Designing a nanobody against the archaeal protein A3K60_05260

The target is the archaeal UPF0201 protein A3K60_05260: MLIVRLSARCYPTESKDKVEKAIRSIFPNVKFEGDDPIHGTSSSIEMFSELLKRQRIRNAARAVLRRGTINRTTVFKLNKQVAAVGKISFSQESHALGDIEVAFESDDIDALIESVAPDTRRIDAS

The starting nanobody, numbered sequentially along its chain: EVQLVESGGGVVQPGGSLRLSCVASRIGFIPFEVAWYRQTPGNQRDWLATIMILGTTDYADSVKGRFTVSRDNAKNTVYLQMNSLRPEDTALYYCRDDFTNYWGQGTLVTVSS

The two are predicted to dock like this:
């Protein structure tokens, strides 16, 4: 079983629709609640996995997902501005308009990470 | 389902400090959003502060600058640090996540000389 949970601040200078569109570009089936923070839930990571592959960042993603793992959950941040153009960038630092906070919950978190971010150092190397 | 349990309440003098804890009781699951509330007899529960899974916080105006919420995801624990306590802070304090529909027993804070 897989559950995706996420949130993002929506500051007064931001459009809720644009923030939601940015998140849907990575998680197209997300269901949103609230205005600030915007909360989302999804049961699918197919687009997330596909974007990691297209961007050739699966090995980097593996490191981030492993680092963020506590029990059956992995937590990480996505750059909100990069998401606005339909791409994934993992954030290490806070940005002025905040980041998208994401948690993947799975009965087998190791299997989940292996499925979306296998070791591709020989494949994804540029 | 996550059950959150409050602790750390007690009796303190005005101007004193107290740290409350909110611990998830059974878990392979980290609460995404945790909020603190308080209630005095005969009144509704008042929202105080919220913390998200990676540390983003928000506070009610009545407690900004005096209360700080924090979390330790490795211990599955959320804290409420209460400083400069006043008699009007006397209340039963609760924590709750965004997916739980239950209120726990709470932890009592009494600020009196």
């Amino acid at each position: 079983m897989l559950i995706v949970r996420l949130s993002a601040r929506c500051y007064p200078t931001e459009s809720k629709d644009k923030v939601e569109k940015a998140i849907r570009s990575i998680f197209p089936n997300v269901k949103f609640e609230g205005d600030d923070p915007i909360h989302g839930t999804s049961s699918s990571i197919e687009m997330f996995s596909e974007l990691l592959k297209r961007q050739r960042i699966r090995n980097a993603a593996r490191a981030v997902l492993r680092r963020g793992t506590i029990n059956r959950t992995t937590v990480f941040k996505l750059n909100k501005q990069v998401a606005a153009v339909g791409k994934i960038s993992f954030s290490q630092e806070s940005h002025a308009l905040g980041d998208i906070e994401v948690a993947f919950e799975s009965d087998d978190i190791d299997a989940l990470i292996e499925s979306v971010a296998p070791d591709t150092r020989r494949i994804d190397a540029s | 389902e996550v059950q959150l349990v409050e602790s750390g309440g007690g009796v303190v003098q005005p101007g004193g400090s107290l740290r409350l804890s909110c611990v998830a009781s059974r878990i392979g699951f980290i609460p995404f959003e945790v909020a603190w509330y308080r209630q005095t007899p005969g009144n509704q529960r008042d929202w105080l502060a919220t913390i998200m899974i990676l540390g983003t916080t928000d506070y009610a105006d009545s407690v900004k600058g005096r209360f700080t919420v924090s979390r330790d995801n490795a211990k599955n624990t959320v804290y409420l640090q209460m400083n400069s306590l006043r008699p009007e802070d006397t209340a039963l304090y609760y924590c709750r996540d965004d997916f739980t529909n239950y209120w726990g027993q709470g932890t009592l804070v009494t600020v009196s000389s």

Every structure and effect described here comes from computer prediction, and none has been measured.

Q: Is the F29Y/F32S variant predicted to bind the target worse than the starting design?

A: Yes, worse. Both swaps are in the binder's CDR1, where one phenylalanine gains a hydroxyl and the other gives way to a small polar serine. Neither design has a reliable placement on the target, so contacts cannot explain the loss or assign it to either swap.

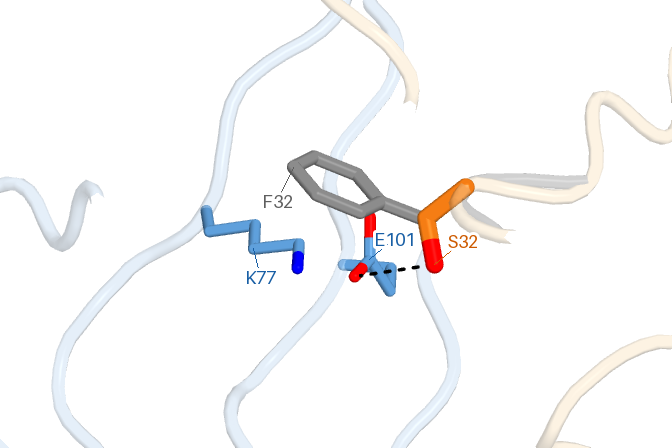
F32S near target K77 and E101, with the old binder laid onto the new pose; in close-ups the old side chain is gray, the new one orange and the target's residues blue. In every panel, a dashed line is a polar contact in that particular model; a bond that most other predictions lack is treated as absent in the text.

Q: Does F99D improve the modelled fit with the target?

A: No, predicted binding worsens. The swap replaces an aromatic ring in the binder's CDR3 with a short acid. The docking remains uncertain, so no particular contact can be blamed.

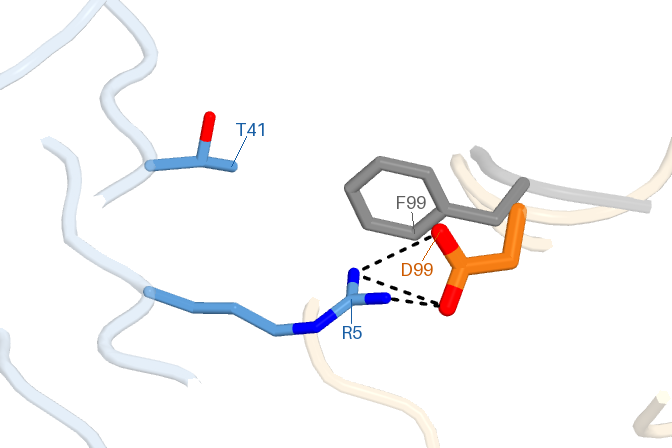
F99D with target R5 and T41.

Q: What is the predicted verdict on F32G?

A: Detrimental. Glycine removes this CDR1 side chain and loosens the backbone. Either change could matter, but there is no trustworthy pose to show which.

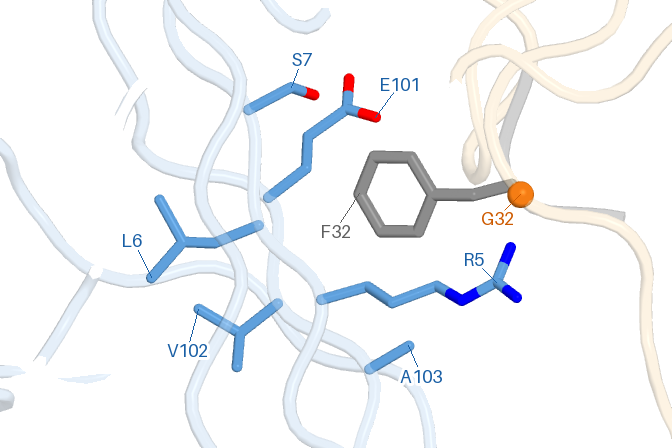
F32G with target R5, L6, S7 and E101 to A103.

Q: Is the I53Y variant expected to bind worse?

A: Yes, worse. A branched aliphatic residue in the binder's CDR2 becomes a larger aromatic one with a polar tip. The binder still has no clear position on the target, and the cause stays open.

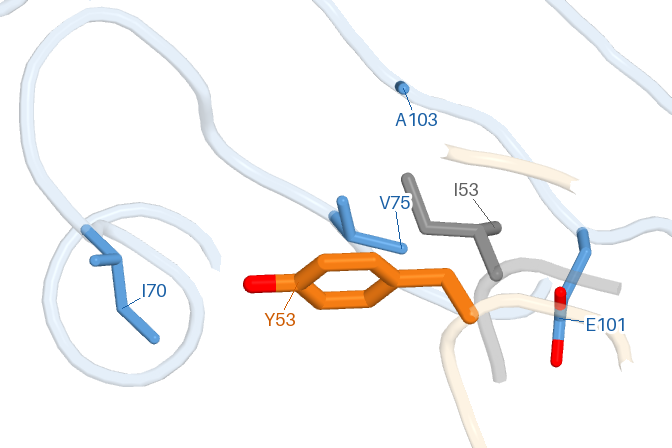
I53Y with target I70, V75, E101 and A103.

Q: Does F99S make a better predicted match for the target?

A: No, modelled binding weakens. Serine is neutral, so the earlier loss at this CDR3 position may not be a matter of charge alone. Both swaps remove a large nonpolar surface, though neither gives dependable contacts.

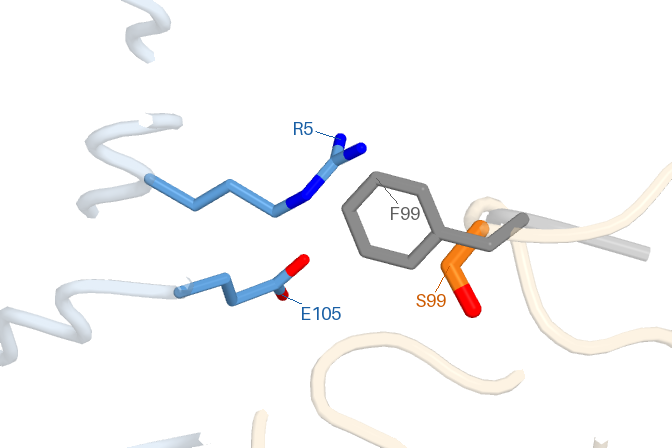
F99S near target R5 and E105, with the old binder laid onto the new pose.

Q: What is the computed verdict on F32N?

A: Detrimental. The placement is again uncertain. Asparagine and glycine both do worse than phenylalanine, which suggests that binder position 32 needs some hydrophobic bulk.

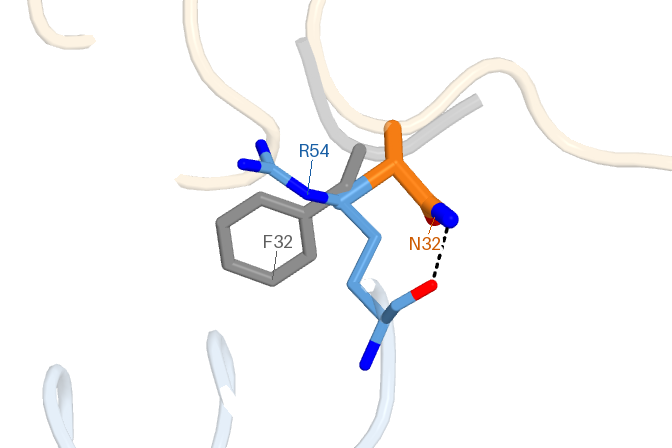
F32N near target R54, with the old binder laid onto the new pose.

Q: Is the F99E variant predicted to bind worse?

A: Yes, worse. Glutamate reaches farther than aspartate but also falls short of phenylalanine, with no reliable pose to say why. The starting sequence remains the best design so far.

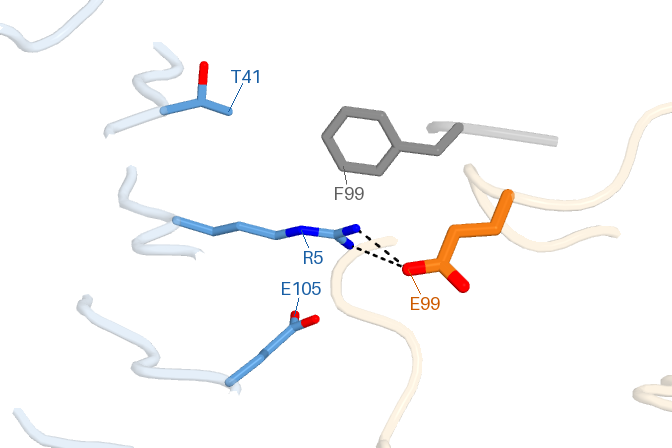
F99E with target R5, T41 and E105.

Q: Does D58Q improve complementarity in the model?

A: Yes, predicted binding improves greatly. The binder now takes up a defined position, with Q58 of CDR2 resting against target R9. An aspartate might seem the natural partner for arginine, but the target's acidic D36 is also nearby. A neutral amide may avoid repulsion there while reaching R9, although the earlier design offers no firm contacts for comparison. D58Q is carried forward as the best design so far.

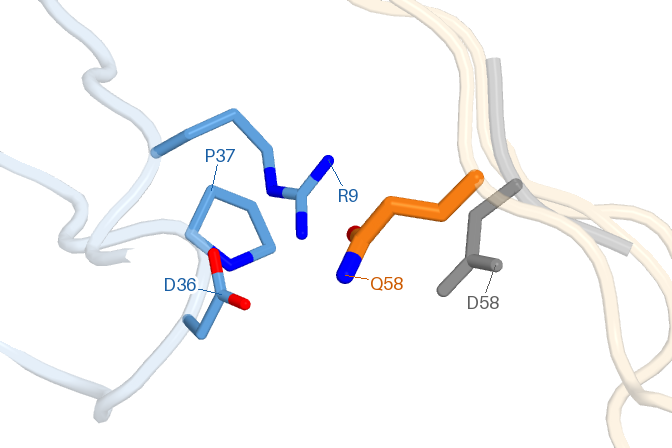
D58Q with target R9, D36 and P37.

Q: What is the predicted verdict on L54Y/Q58H?

A: Neutral. In CDR2, Y54 lies against target V75, F76, K77 and E101, as leucine does, and keeps the backbone hydrogen bond to E101. H58 takes over glutamine's contact with R9. Elsewhere, binder M52 picks up target P37 and binder D98 picks up target H39, while binder I53 loses its backbone hydrogen bond to E101. Both positions seem to tolerate a ring, though opposing effects could cancel. Neither swap is kept.

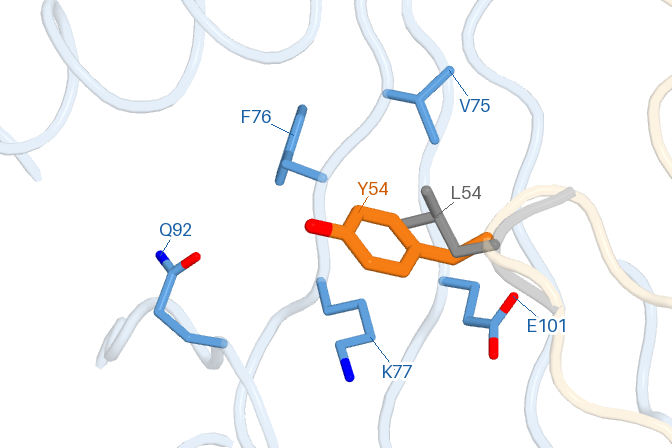
L54Y with target V75, F76, K77, Q92 and E101.

Q: Is the E33D variant expected to bind worse?

A: No, better. Binder E33 in CDR1 hydrogen bonds to target S7 and H39 and also presses against H39. Aspartate keeps the hydrogen bonds without that packing, so the shorter, less flexible acid may fit this stretch of target sheet more comfortably. The changes at binder M52, D98 and I53 seen with L54Y/Q58H recur, but they brought no net gain there and are unlikely to be the whole explanation. E33D joins D58Q in the best design so far.

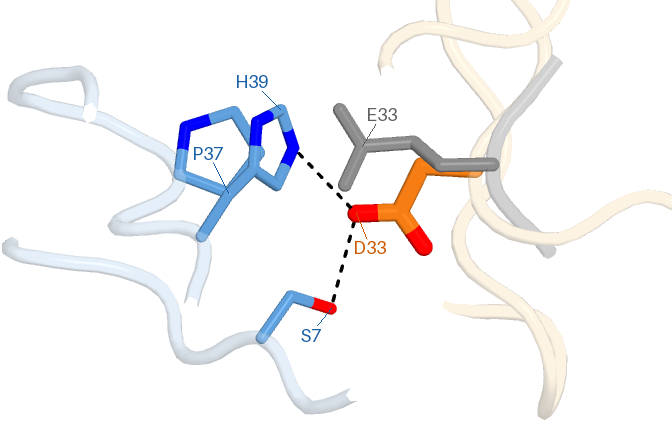
E33D with target S7, P37 and H39.

Q: Does F29W improve the modelled fit at the interface?

A: No, predicted binding is about the same. Binder F29 only grazes target E105, whereas tryptophan lies against target R5. Aromatic rings often pair well with arginine, yet this new contact brings no clear benefit, perhaps because it is peripheral. F29 stays.

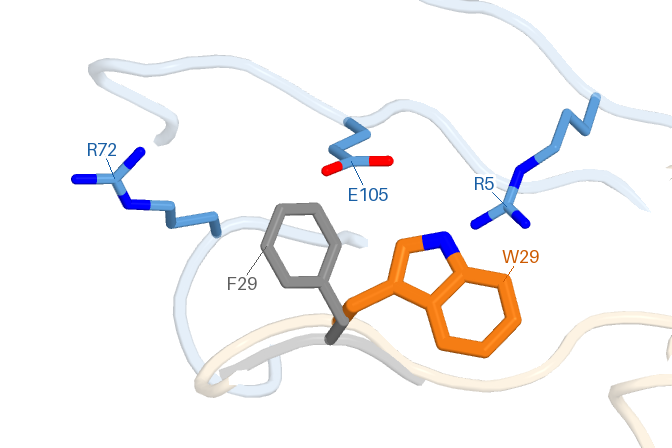
F29W with target R5, R72 and E105.

Q: What is the computed verdict on I30W?

A: Detrimental. Binder I30 in CDR1 sits against target I70 and T73. Tryptophan keeps I70 but trades T73 for V75, and binder Q58 gains a hydrogen bond to target D36. These contacts do not obviously explain the loss. The rigid indole may simply be too bulky for a patch made of small branched side chains.

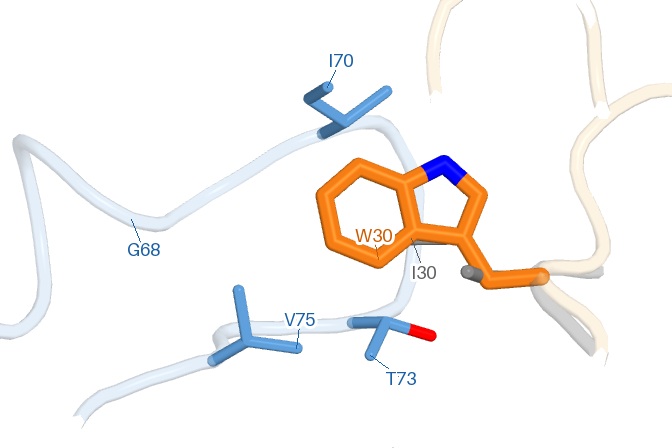
I30W with target G68, I70, T73 and V75.

Q: Is the D33E/F99L variant predicted to bind worse?

A: Yes, far worse. Back at binder position 33, glutamate hydrogen bonds to and leans on target H39, but the bond to S7 is gone. Binder F99 spans target R5, H39 and T41, while leucine reaches only R5.

The rest of the interface shifts too. Binder I30 gains a backbone hydrogen bond to target R5, and binder F32 meets target E101 and V102. Meanwhile binder M52 leaves target A8 and R9, and binder D98 leaves H39. The earlier comparison of the two acids suggests that D33E contributes, and leucine's smaller footprint may add to the loss, but their shares cannot be separated. Both swaps are dropped.

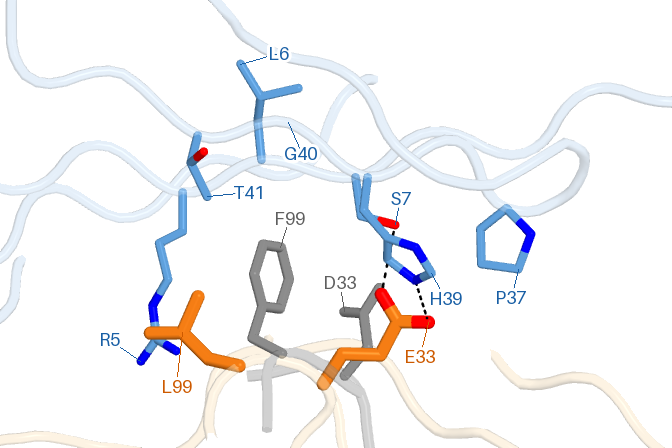
D33E/F99L with target R5, L6, S7, P37, H39, G40 and T41.

Q: Does I30L/F32M give a better predicted fit with the target?

A: Yes, computed binding improves. Where I30 packs against target I70 and T73, L30 only brushes these residues and V75. M32 keeps phenylalanine's contacts with target R5 and L6 but gives up A103. The lighter contact does not itself account for the gain. Methionine may supply the hydrophobic bulk that glycine and asparagine lack while adapting to the strand more easily than a ring, but neither swap can take the credit alone. Both join E33D and D58Q in the best design so far.

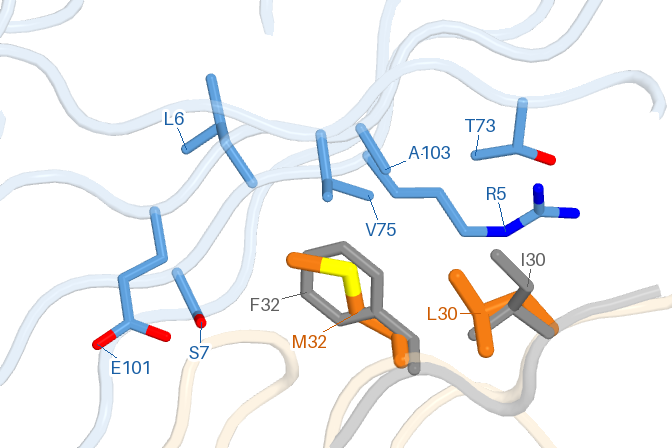
I30L/F32M with target R5, L6, S7, T73, V75, E101 and A103.

Q: What is the predicted verdict on G55N?

A: Neutral. Glycine and asparagine at this CDR2 position both make only glancing contact with target E101. Asparagine can adopt many of the turn shapes that glycine allows, which may be why it is tolerated, but it finds no new partner. G55 is retained.

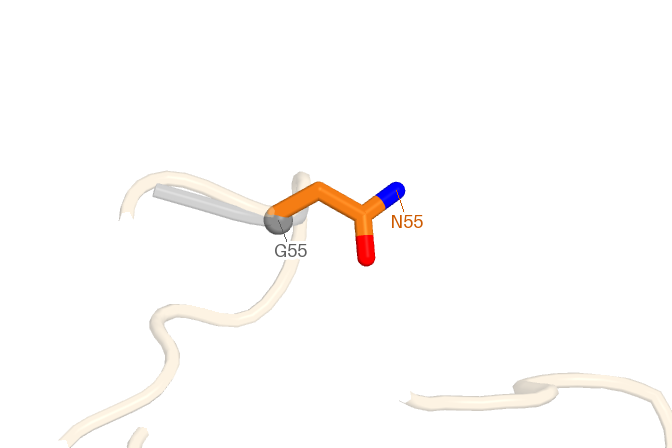
G55N, with no target residue close enough to be drawn.

Q: Is the F99W variant expected to bind worse?

A: Yes, worse. Tryptophan holds on to target H39 and T41 but loses phenylalanine's contact with R5, while binder M32 gains a contact with target S7. Leucine showed the opposite pattern, keeping only R5. Phenylalanine appears to have the size and shape to bridge both target strands, and it stays.

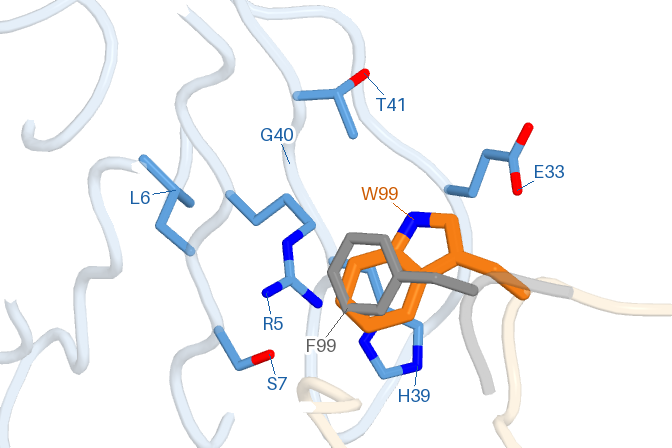
F99W with target R5, L6, S7, E33, H39, G40 and T41.

Q: Does L54E improve complementarity in the model?

A: No, predicted binding becomes far worse. Binder L54 covers target V75, F76, K77 and E101, and its backbone hydrogen bonds to E101. With glutamate, the binder no longer docks convincingly at all. An acid could in principle pair with K77, but it would also cover a partly nonpolar patch with a charge and sit beside the acidic E101. That would fit with the uncharged tyrosine being tolerated here in L54Y/Q58H. L54 stays.

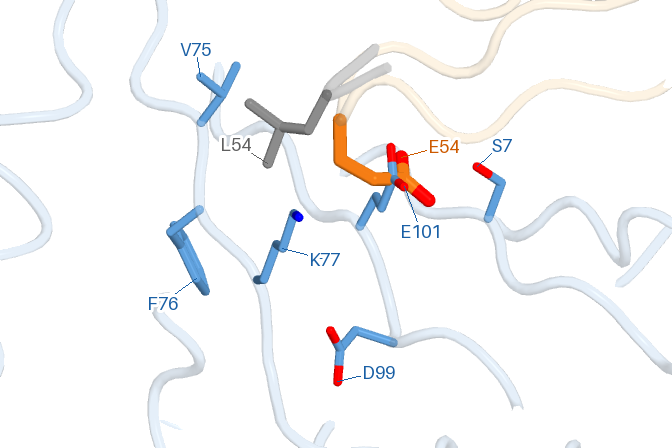
L54E laid onto the earlier design's pose, with target S7, V75, F76, K77, D99 and E101.

The best design overall carries I30L/F32M/E33D/D58Q: EVQLVESGGGVVQPGGSLRLSCVASRIGFLPMDVAWYRQTPGNQRDWLATIMILGTTQYADSVKGRFTVSRDNAKNTVYLQMNSLRPEDTALYYCRDDFTNYWGQGTLVTVSS

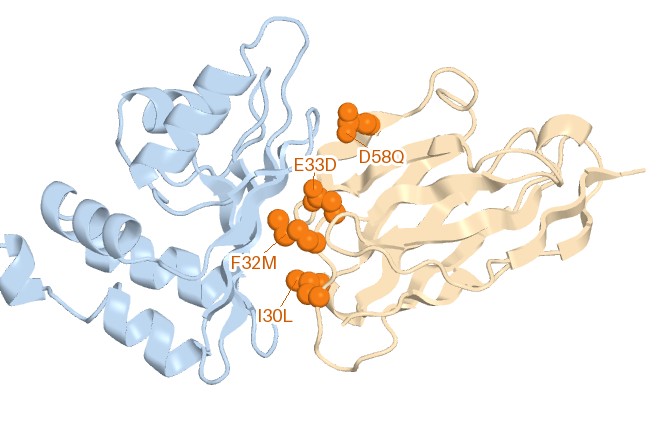
The whole final complex, with the target pale blue, the binder pale orange and the side chains that differ from the start as orange spheres.

This design is predicted to bind far better than the start, although its modelled interface is only moderately certain. The predictions favor a binder that lies across the target's strands, with CDR2 providing much of the contact. Binder M52 rests on target S7, A8, R9, P37 and E101, while I53 and L54 cover target V75, with L54 extending to F76 and K77. Target E101 takes hydrogen bonds from the backbones of I53 and L54 and from binder T56. M52 and T56 were never varied, so their preferences are unknown.

At binder position 54, the predictions favor an uncharged, largely hydrophobic side chain. At 58 they favor a neutral polar one such as glutamine, which in the final model packs against target R9 and hydrogen bonds to D36. Position 33 does best with the short acid aspartate, which bonds to target S7 and H39. Position 32 suits a hydrophobic residue against target R5 and L6, with methionine doing best when paired with L30. Position 99 calls for phenylalanine across target R5, H39 and T41, beside binder D98 on H39.

The predictions argue against glutamate at binder position 54, aspartate at 58, small or polar residues at 32 and 99, tryptophan at 30 or 99 and, on less certain structural grounds, tyrosine at 53. The larger side chains tried at 29 and 55 offer no expected advantage.